# Fitting a minibinder to an SGNH esterase

The surface this binder covers is a patchwork of helices and loops, with aromatic, aliphatic and charged side chains among several glycines and prolines. It belongs to an SGNH hydrolase-type esterase domain-containing protein from Pseudomonadota.

Target sequence: MRCSLGWLLALALWTQAAPAAERPTLLVMGDSLSAAYGIEADAGWVSLLQARLDGKARVVNASISGETSSGGAARLPELLGQHAPDIVLLELGGNDGLRGLPPGQFQANMRRMVEASQEAGAEVLLLGIDIPPNYGQAYRDAFTGVYHRLADDYDLPLVPFLLEGVALEETLMQDDGIHPTAAAQPVILENVWPTLTPLLEENGLALAEAKG

Starting binder, 94 residues: MFSLKELDELKEFALDFVENSDFDGENSNDGAKLMQILGKVADKNKHNPEFFKIYYKLLGKFMKVAMSGMSKEEKKEESKKIIREFFEKVKKLQ

Predicted structure:
Amino acid sequence: MRCSLGWLLALALWTQAAPAAERPTLLVMGDSLSAAYGIEADAGWVSLLQARLDGKARVVNASISGETSSGGAARLPELLGQHAPDIVLLELGGNDGLRGLPPGQFQANMRRMVEASQEAGAEVLLLGIDIPPNYGQAYRDAFTGVYHRLADDYDLPLVPFLLEGVALEETLMQDDGIHPTAAAQPVILENVWPTLTPLLEENGLALAEAKG
Amino acid sequence: MFSLKELDELKEFALDFVENSDFDGENSNDGAKLMQILGKVADKNKHNPEFFKIYYKLLGKFMKVAMSGMSKEEKKEESKKIIREFFEKVKKLQ
Repeated sequence: MRCSLGWLLALALWTQAAPAAERPTLLVMGDSLSAAYGIEADAGWVSLLQARLDGKARVVNASISGETSSGGAARLPELLGQHAPDIVLLELGGNDGLRGLPPGQFQANMRRMVEASQEAGAEVLLLGIDIPPNYGQAYRDAFTGVYHRLADDYDLPLVPFLLEGVALEETLMQDDGIHPTAAAQPVILENVWPTLTPLLEENGLALAEAKG
Repeated sequence: MFSLKELDELKEFALDFVENSDFDGENSNDGAKLMQILGKVADKNKHNPEFFKIYYKLLGKFMKVAMSGMSKEEKKEESKKIIREFFEKVKKLQ
């Protein structure tokens, strides 16, 4: 079997000396929805994402419960320098909206974060949120319109509603009616995954299909 | 930190706002304005997880009132009750 020895040596030469491959780094810049508020940390959708990636990418979760776009914009430059992410998942605005903050201020802070991320060489994935109907339709439209405008202006992928299939299901929401349960987290990941996978592939991942 | 007097002043301002507002207007943003008033308490408590439990419960209660079959006047009175309960709980954190 002389051909088997030649093949083993050729395979060894081609697999040799790949340095520890530089894996893409994902930075999750979010609020309580990405910080696993009120549930076990390892049940959060960001932890589920880490598990699905199985070490093929590094996930840095910089999310803070209660974070606004203003707080995010203040923290992001240091996080970009510290982690040099290839992809920023930007999940902010829920607290801006729930507090009734001006949509123009929300937009300006989000724009600052998108620009800083792109200038640092990262692709940005926007994770959109809606707000409750009791805030008024004009406010809701102005608020949700910010995500669509940013996506258009900066050519960003957008998940229009992170809590799709979750927010209206009482059994998937905690007692506050605001935050999802642990059982909701796989649905949240599936809302993100189809939009995230092209970015991962552009950054060198060969992805296994995760749907059953 | 808010003093008890400051909390009482914000509470009375929020109660007066609810009394004089029209939350049912198609182009009204009075719900967002109310949350802006109440959100001033969040600005001084933004690192307190016990505060955020109280705050998120407030938000959920307002959403339930908004989606209820209550009359306009019943929603106003229930909203005022929710506001009073919120400020009572916040005072206990101080």

All structures and binding effects described here come from computation rather than experiment. Each step edits the working design, meaning the best binder so far, and is compared with it.

## Step 1

What does Lys57→Gln do in the binder's third helix?

Result: The ranking is about the same, so lysine stays. Neither side chain makes a lasting contact with the target, which probably explains why removing the charge matters little.

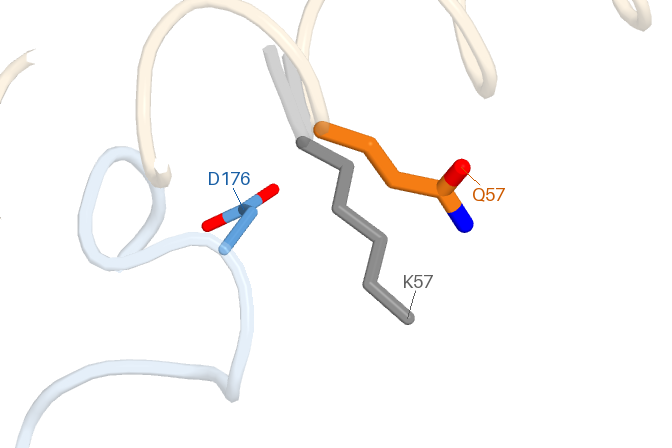
Lys57→Gln near target Asp176, with the old side chain gray, the new one orange and target residues blue. Each close-up shows one of several predicted models, with close polar atoms joined by dashes; a bond that most other predictions lack is treated as absent in the text.

## Step 2

How does Tyr56→His, in the same helix, fare?

Result: It ranks lower and is dropped. Tyrosine rests against target Tyr37, Asp176 and His179, whereas histidine keeps only the latter two. The smaller ring seems unable to span this partly aromatic patch.

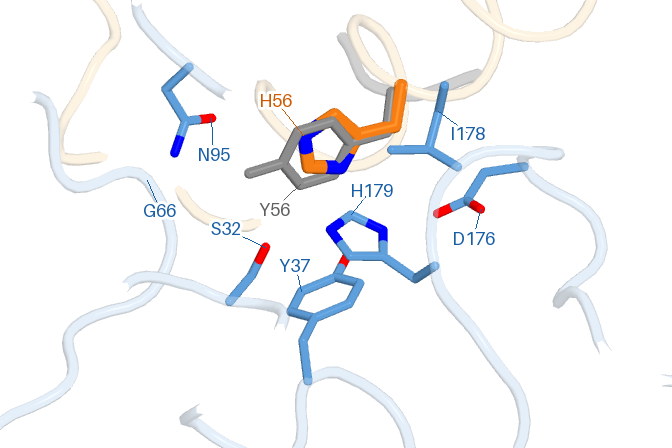
Tyr56→His among target residues including Tyr37, Asp176 and His179.

## Step 3

What happens when Asp43→Pro, in the second helix, accompanies Tyr56→Ala?

Result: The pair is predicted to impair binding and is set aside. Proline gives up a salt bridge to target Arg99, and alanine only grazes the patch that tyrosine covered. New contacts, from binder His47 to target Ile64 and binder Phe52 to target Tyr37 and His179, apparently fail to compensate. Either edit could be responsible.

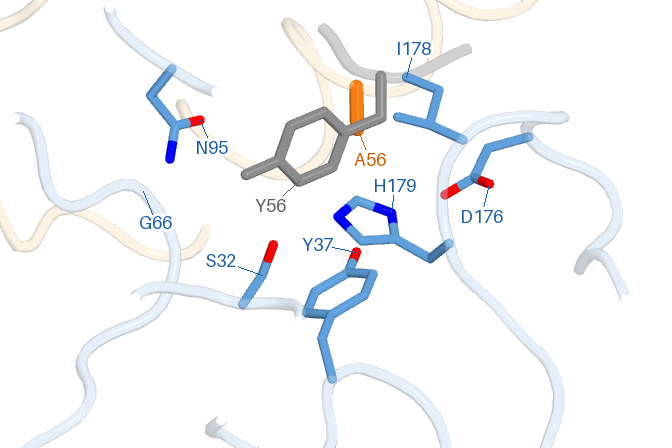
Tyr56→Ala beside target Tyr37, Asp176, Ile178 and His179.

## Step 4

Where does Met35→Gly, in the second helix, leave the design?

Result: It comes out ahead in the prediction and becomes the working design. Methionine lies against target Arg99 and Tyr135, while glycine just brushes target Leu98, Arg99 and Gly100. Elsewhere, binder Tyr56 gains a hydrogen bond to target Asn95, and binder Met63 meets target Gly177. Glycine usually costs helix stability, but removing bulk here may let the binder settle more closely.

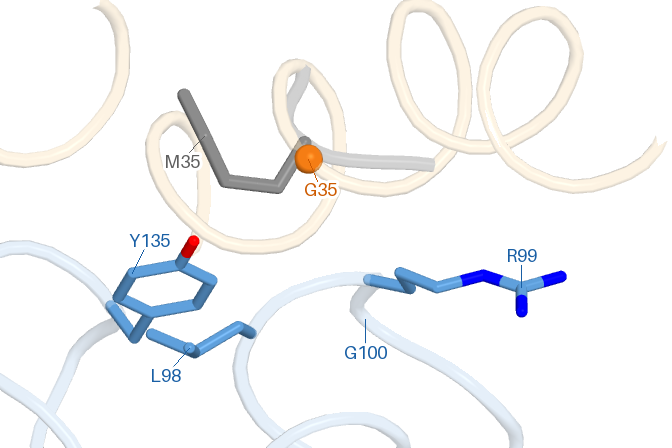
Met35→Gly facing target Leu98, Arg99, Gly100 and Tyr135.

## Step 5

What follows from Tyr55→Asn in the third helix?

Result: Predicted affinity falls sharply, and tyrosine is retained. It has only glancing contact with target Leu98 and Arg99, yet the variant cannot be placed reliably on the target. The contacts do not explain so large a loss; perhaps the ring supports the binder's own fold.

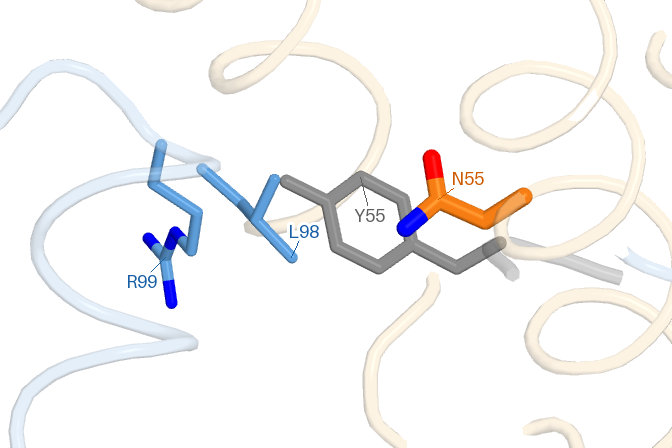
Tyr55→Asn near target Leu98 and Arg99.

## Step 6

How does Gly35→Trp compare with the working design?

Result: It ranks far worse, so glycine remains. The light contact with target Leu98, Arg99 and Gly100 gives way to an uncertain binding arrangement. Since methionine also trails glycine, there appears to be little room for a large side chain here.

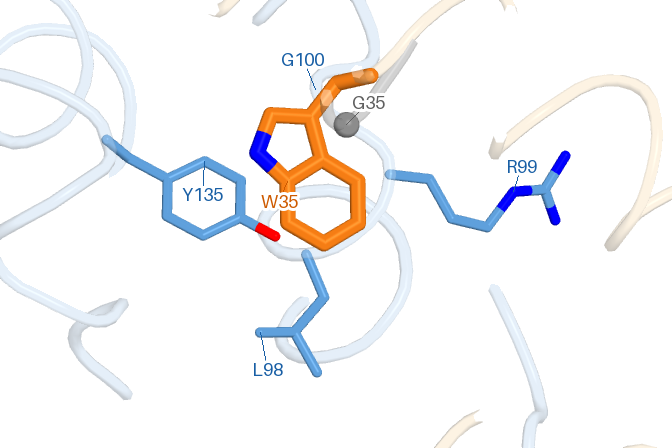
Gly35→Trp laid onto the earlier design's pose, with target Leu98, Arg99, Gly100 and Tyr135.

## Step 7

What do Gly35→Arg and the third-helix edit Leu59→Phe do together?

Result: The variant comes out far behind in the prediction and is discarded. Binder Leu59 had nestled against the hydrophobic target residues Leu98 and Ile178; now no dependable complex emerges. Arginine may crowd the spot that glycine left open, but phenylalanine also adds bulk, and their effects cannot be separated.

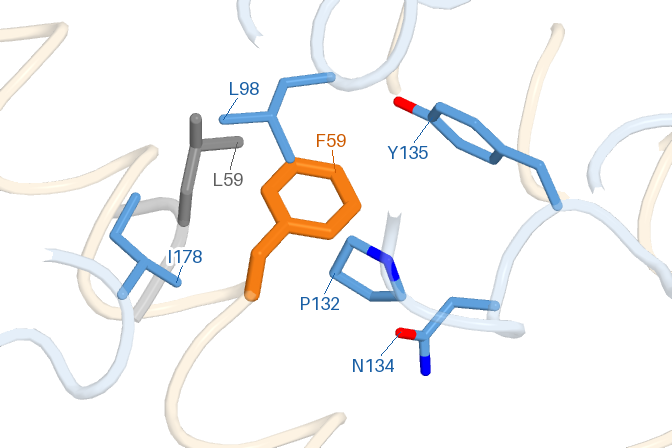
Leu59→Phe amid target Leu98, Pro132, Asn134, Tyr135 and Ile178.

## Step 8

What is the effect of Gln36→Arg in the second helix with Phe52→Met in the third?

Result: Predicted affinity rises, and both edits are carried forward. Binder Gln36 hydrogen-bonds to the backbone of target Arg99 and Gly100. Arginine bonds only to the former, but still lies against target Gly100 and also reaches Leu101, plausibly helped by its longer chain. Methionine loses phenylalanine's contact with target Gly66.

Meanwhile, binder Ala32 gains a backbone hydrogen bond with target Tyr135, and binder Lys46 ends up near the likewise positive target Arg99. Neither edit can be credited alone.

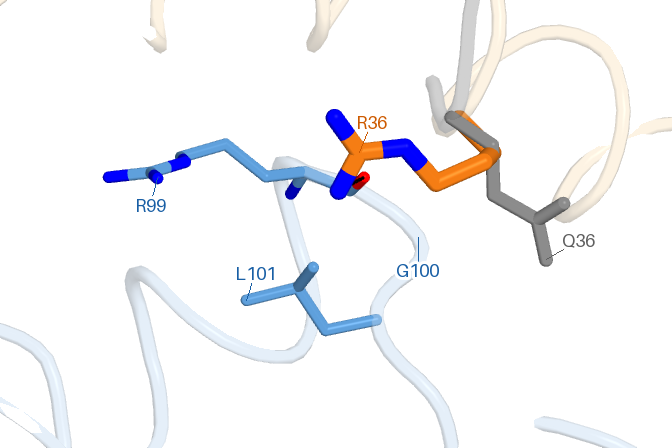
Gln36→Arg alongside target Arg99, Gly100 and Leu101.

## Step 9

How does the design respond to Asn27→Asp, in a binder loop?

Result: The prediction is essentially level, and the edit is not kept. Asparagine skims target Ala138, while aspartate has no consistent partner, suggesting a peripheral position. Binder Ala42 gains contact with target Arg99 without evident benefit.

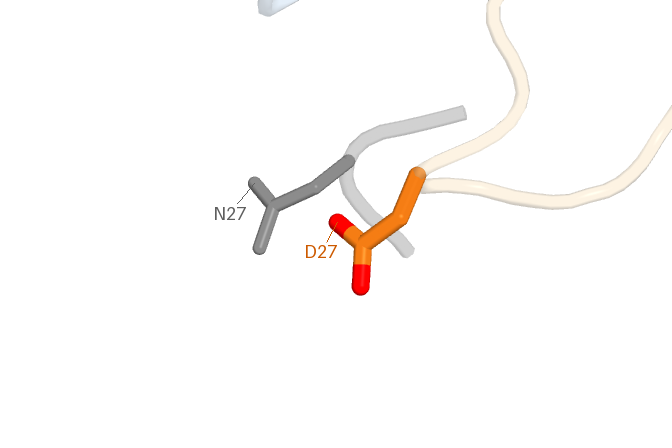
Asn27→Asp, with no target residue near enough to be drawn.

## Step 10

What comes of pairing Ala42→Ser, in the second helix, with Tyr56→Arg?

Result: This design ranks far lower, and neither edit is adopted. Beforehand, alanine lightly touches target Arg99 and tyrosine covers target Tyr37, Asp176 and His179. Afterward, the binder's placement is too uncertain to read contacts from, and this step alone cannot assign the blame.

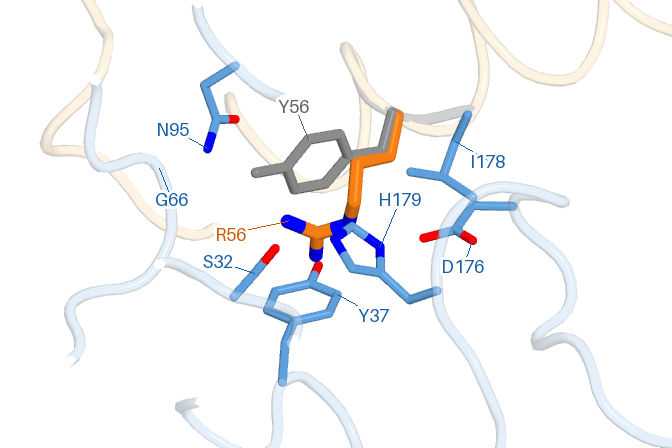
Tyr56→Arg laid onto the earlier design's pose, near target Tyr37, Asn95, Asp176 and His179.

## Step 11

What does Tyr56→Arg do by itself?

Result: It is predicted to impair binding severely, so tyrosine stays. Again there is no trustworthy pose, showing that this edit suffices without the serine. Although target Asp176 offers an opposite charge, flexible arginine seemingly cannot replace a ring lying against target Tyr37 and His179.

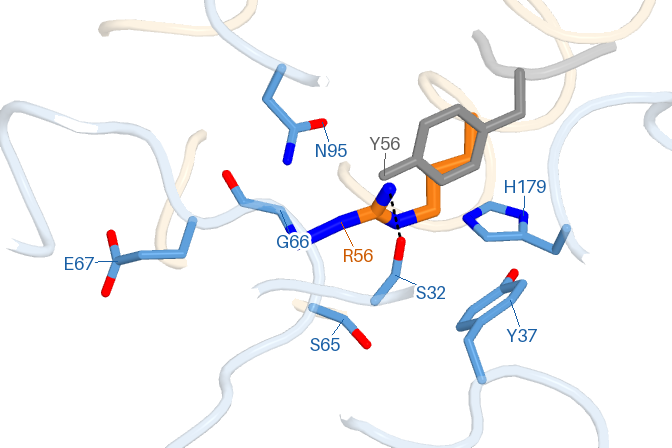
Tyr56→Arg with target residues including Tyr37, Glu67, Asn95 and His179.

## Step 12

How does Gly39→Leu, in the second helix, turn out?

Result: Predicted affinity falls steeply, and the edit is rejected. Glycine sits just within reach of target Arg99; with leucine, no convincing fit is found. One helical turn from binder Gly35, this position probably also lies too close to the target to accept bulk.

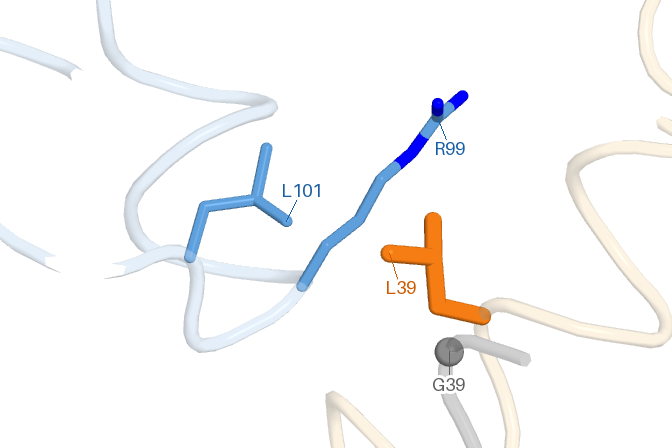
Gly39→Leu next to target Arg99 and Leu101.

## Step 13

What about Ala32→Ile, earlier in that helix?

Result: The variant ranks worse, leaving the working design unchanged. Isoleucine keeps the contact with target Tyr139 and adds target Gly100, but loses the backbone hydrogen bond with target Tyr135. Binder Arg36 also moves its hydrogen bond from target Arg99 to Gly100 and leaves Leu101, while binder Tyr56 gains one to target Gly66. The branched side chain may nudge the helix out of position.

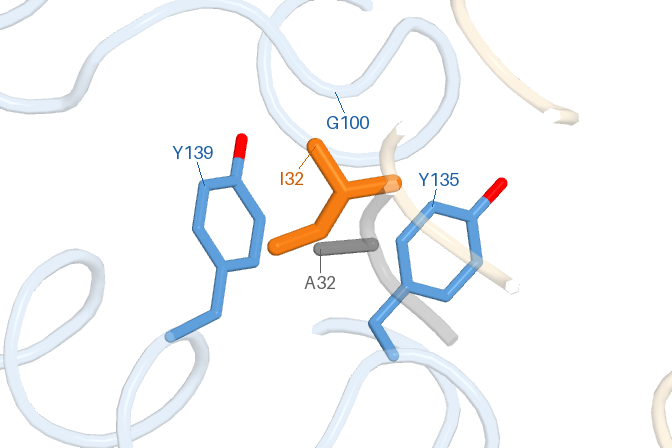
Ala32→Ile near target Gly100, Tyr135 and Tyr139.

## Step 14

Where does the neighboring edit Gly31→Pro rank?

Result: It ranks lower and is not retained. Both residues only brush target Asn134 and Tyr135. However, binder Ala32 loses its hydrogen bond with target Tyr135, and binder Arg36 loses contacts with target Arg99 and Gly100, although binder Tyr56 gains target Ile178. Proline's rigid ring may distort the nearby backbone.

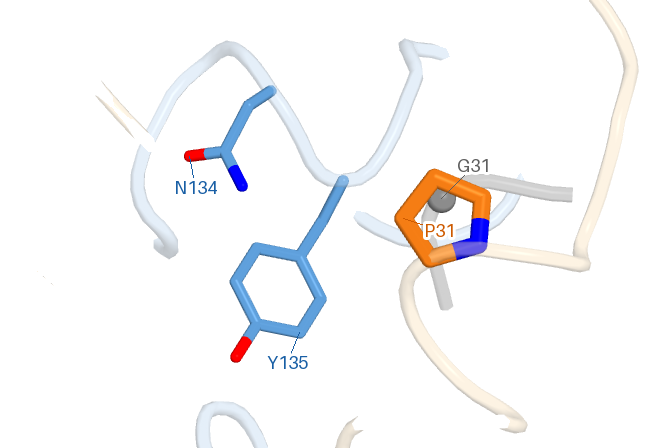
Gly31→Pro beside target Asn134 and Tyr135.

## Step 15

What does Ser28→Met do in the loop before the second helix?

Result: It comes out far behind in the prediction, so serine stays. Serine scarcely meets target Gly136, whereas methionine lies against target Ala138, Tyr139 and Ala142. Yet binder Ala32 loses its bond with target Tyr135, and binder Arg36 shifts as in step 13. The added hydrophobic contact may pull the binder from a better seat, though the size of the loss is unexplained.

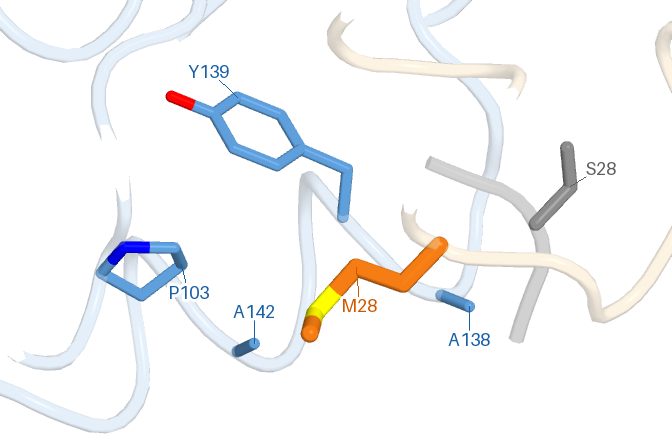
Ser28→Met with the old binder laid onto the new pose, near target Pro103, Ala138, Tyr139 and Ala142.

## Step 16

How does Lys46→Asp, in the loop after the second helix, fare?

Result: It is predicted to improve binding and joins the working design. Lysine held a positive charge near target Arg99; aspartate rests against that arginine and forms a salt bridge. Binder Ala42 also closes on it, while binder Arg36 loses a hydrogen bond to its backbone. Turning repulsion into attraction is the likely benefit.

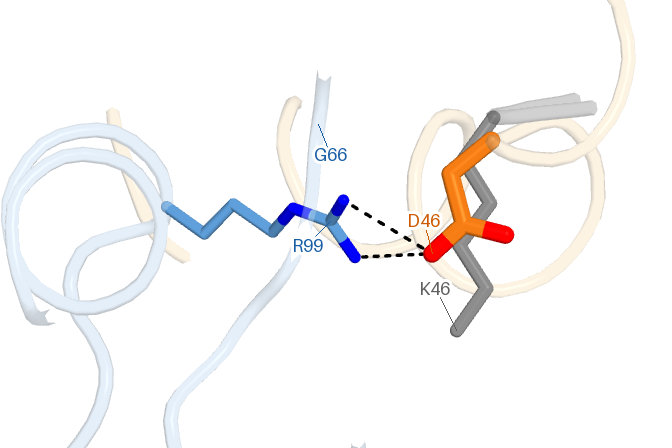
Lys46→Asp with target Gly66 and Arg99.

## What this target wants

The best design overall comes from step 16. It carries Met35→Gly, Gln36→Arg, Lys46→Asp and Phe52→Met, ranks far higher than the start, and has a confidently predicted interface.

Final binder: MFSLKELDELKEFALDFVENSDFDGENSNDGAKLGRILGKVADKNDHNPEFMKIYYKLLGKFMKVAMSGMSKEEKKEESKKIIREFFEKVKKLQ

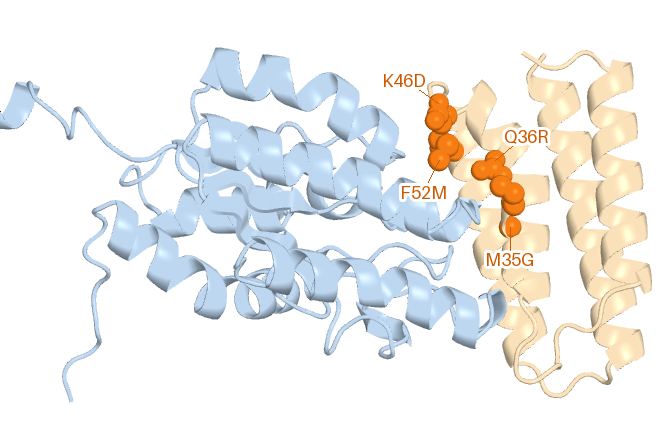
The final complex, with the target pale blue, the binder pale orange and side chains that differ from the start as orange spheres.

The predictions favor acidic residues around target Arg99, supplied by binder Asp43 and Asp46. At binder position 56 they favor tyrosine, which spans target Tyr37, Asp176, Ile178 and His179 and hydrogen-bonds to Asn95. Nonpolar binder residues Leu59, Met63, Ala66 and Met67 cover target Leu98, Pro132, Asn134 and Pro133 respectively, though none is tested alone.

Along the binder's second helix, the predictions favor small residues: glycine at 31, 35 and 39, and alanine at 32. Binder Ala32 and Arg36 make backbone hydrogen bonds with target Tyr135 and Arg99, although the arginine's own benefit is uncertain. They disfavor bulk at those small positions, proline at 31, methionine at 28, positive charge at 46, and the tested replacements for binder Tyr55 and Tyr56.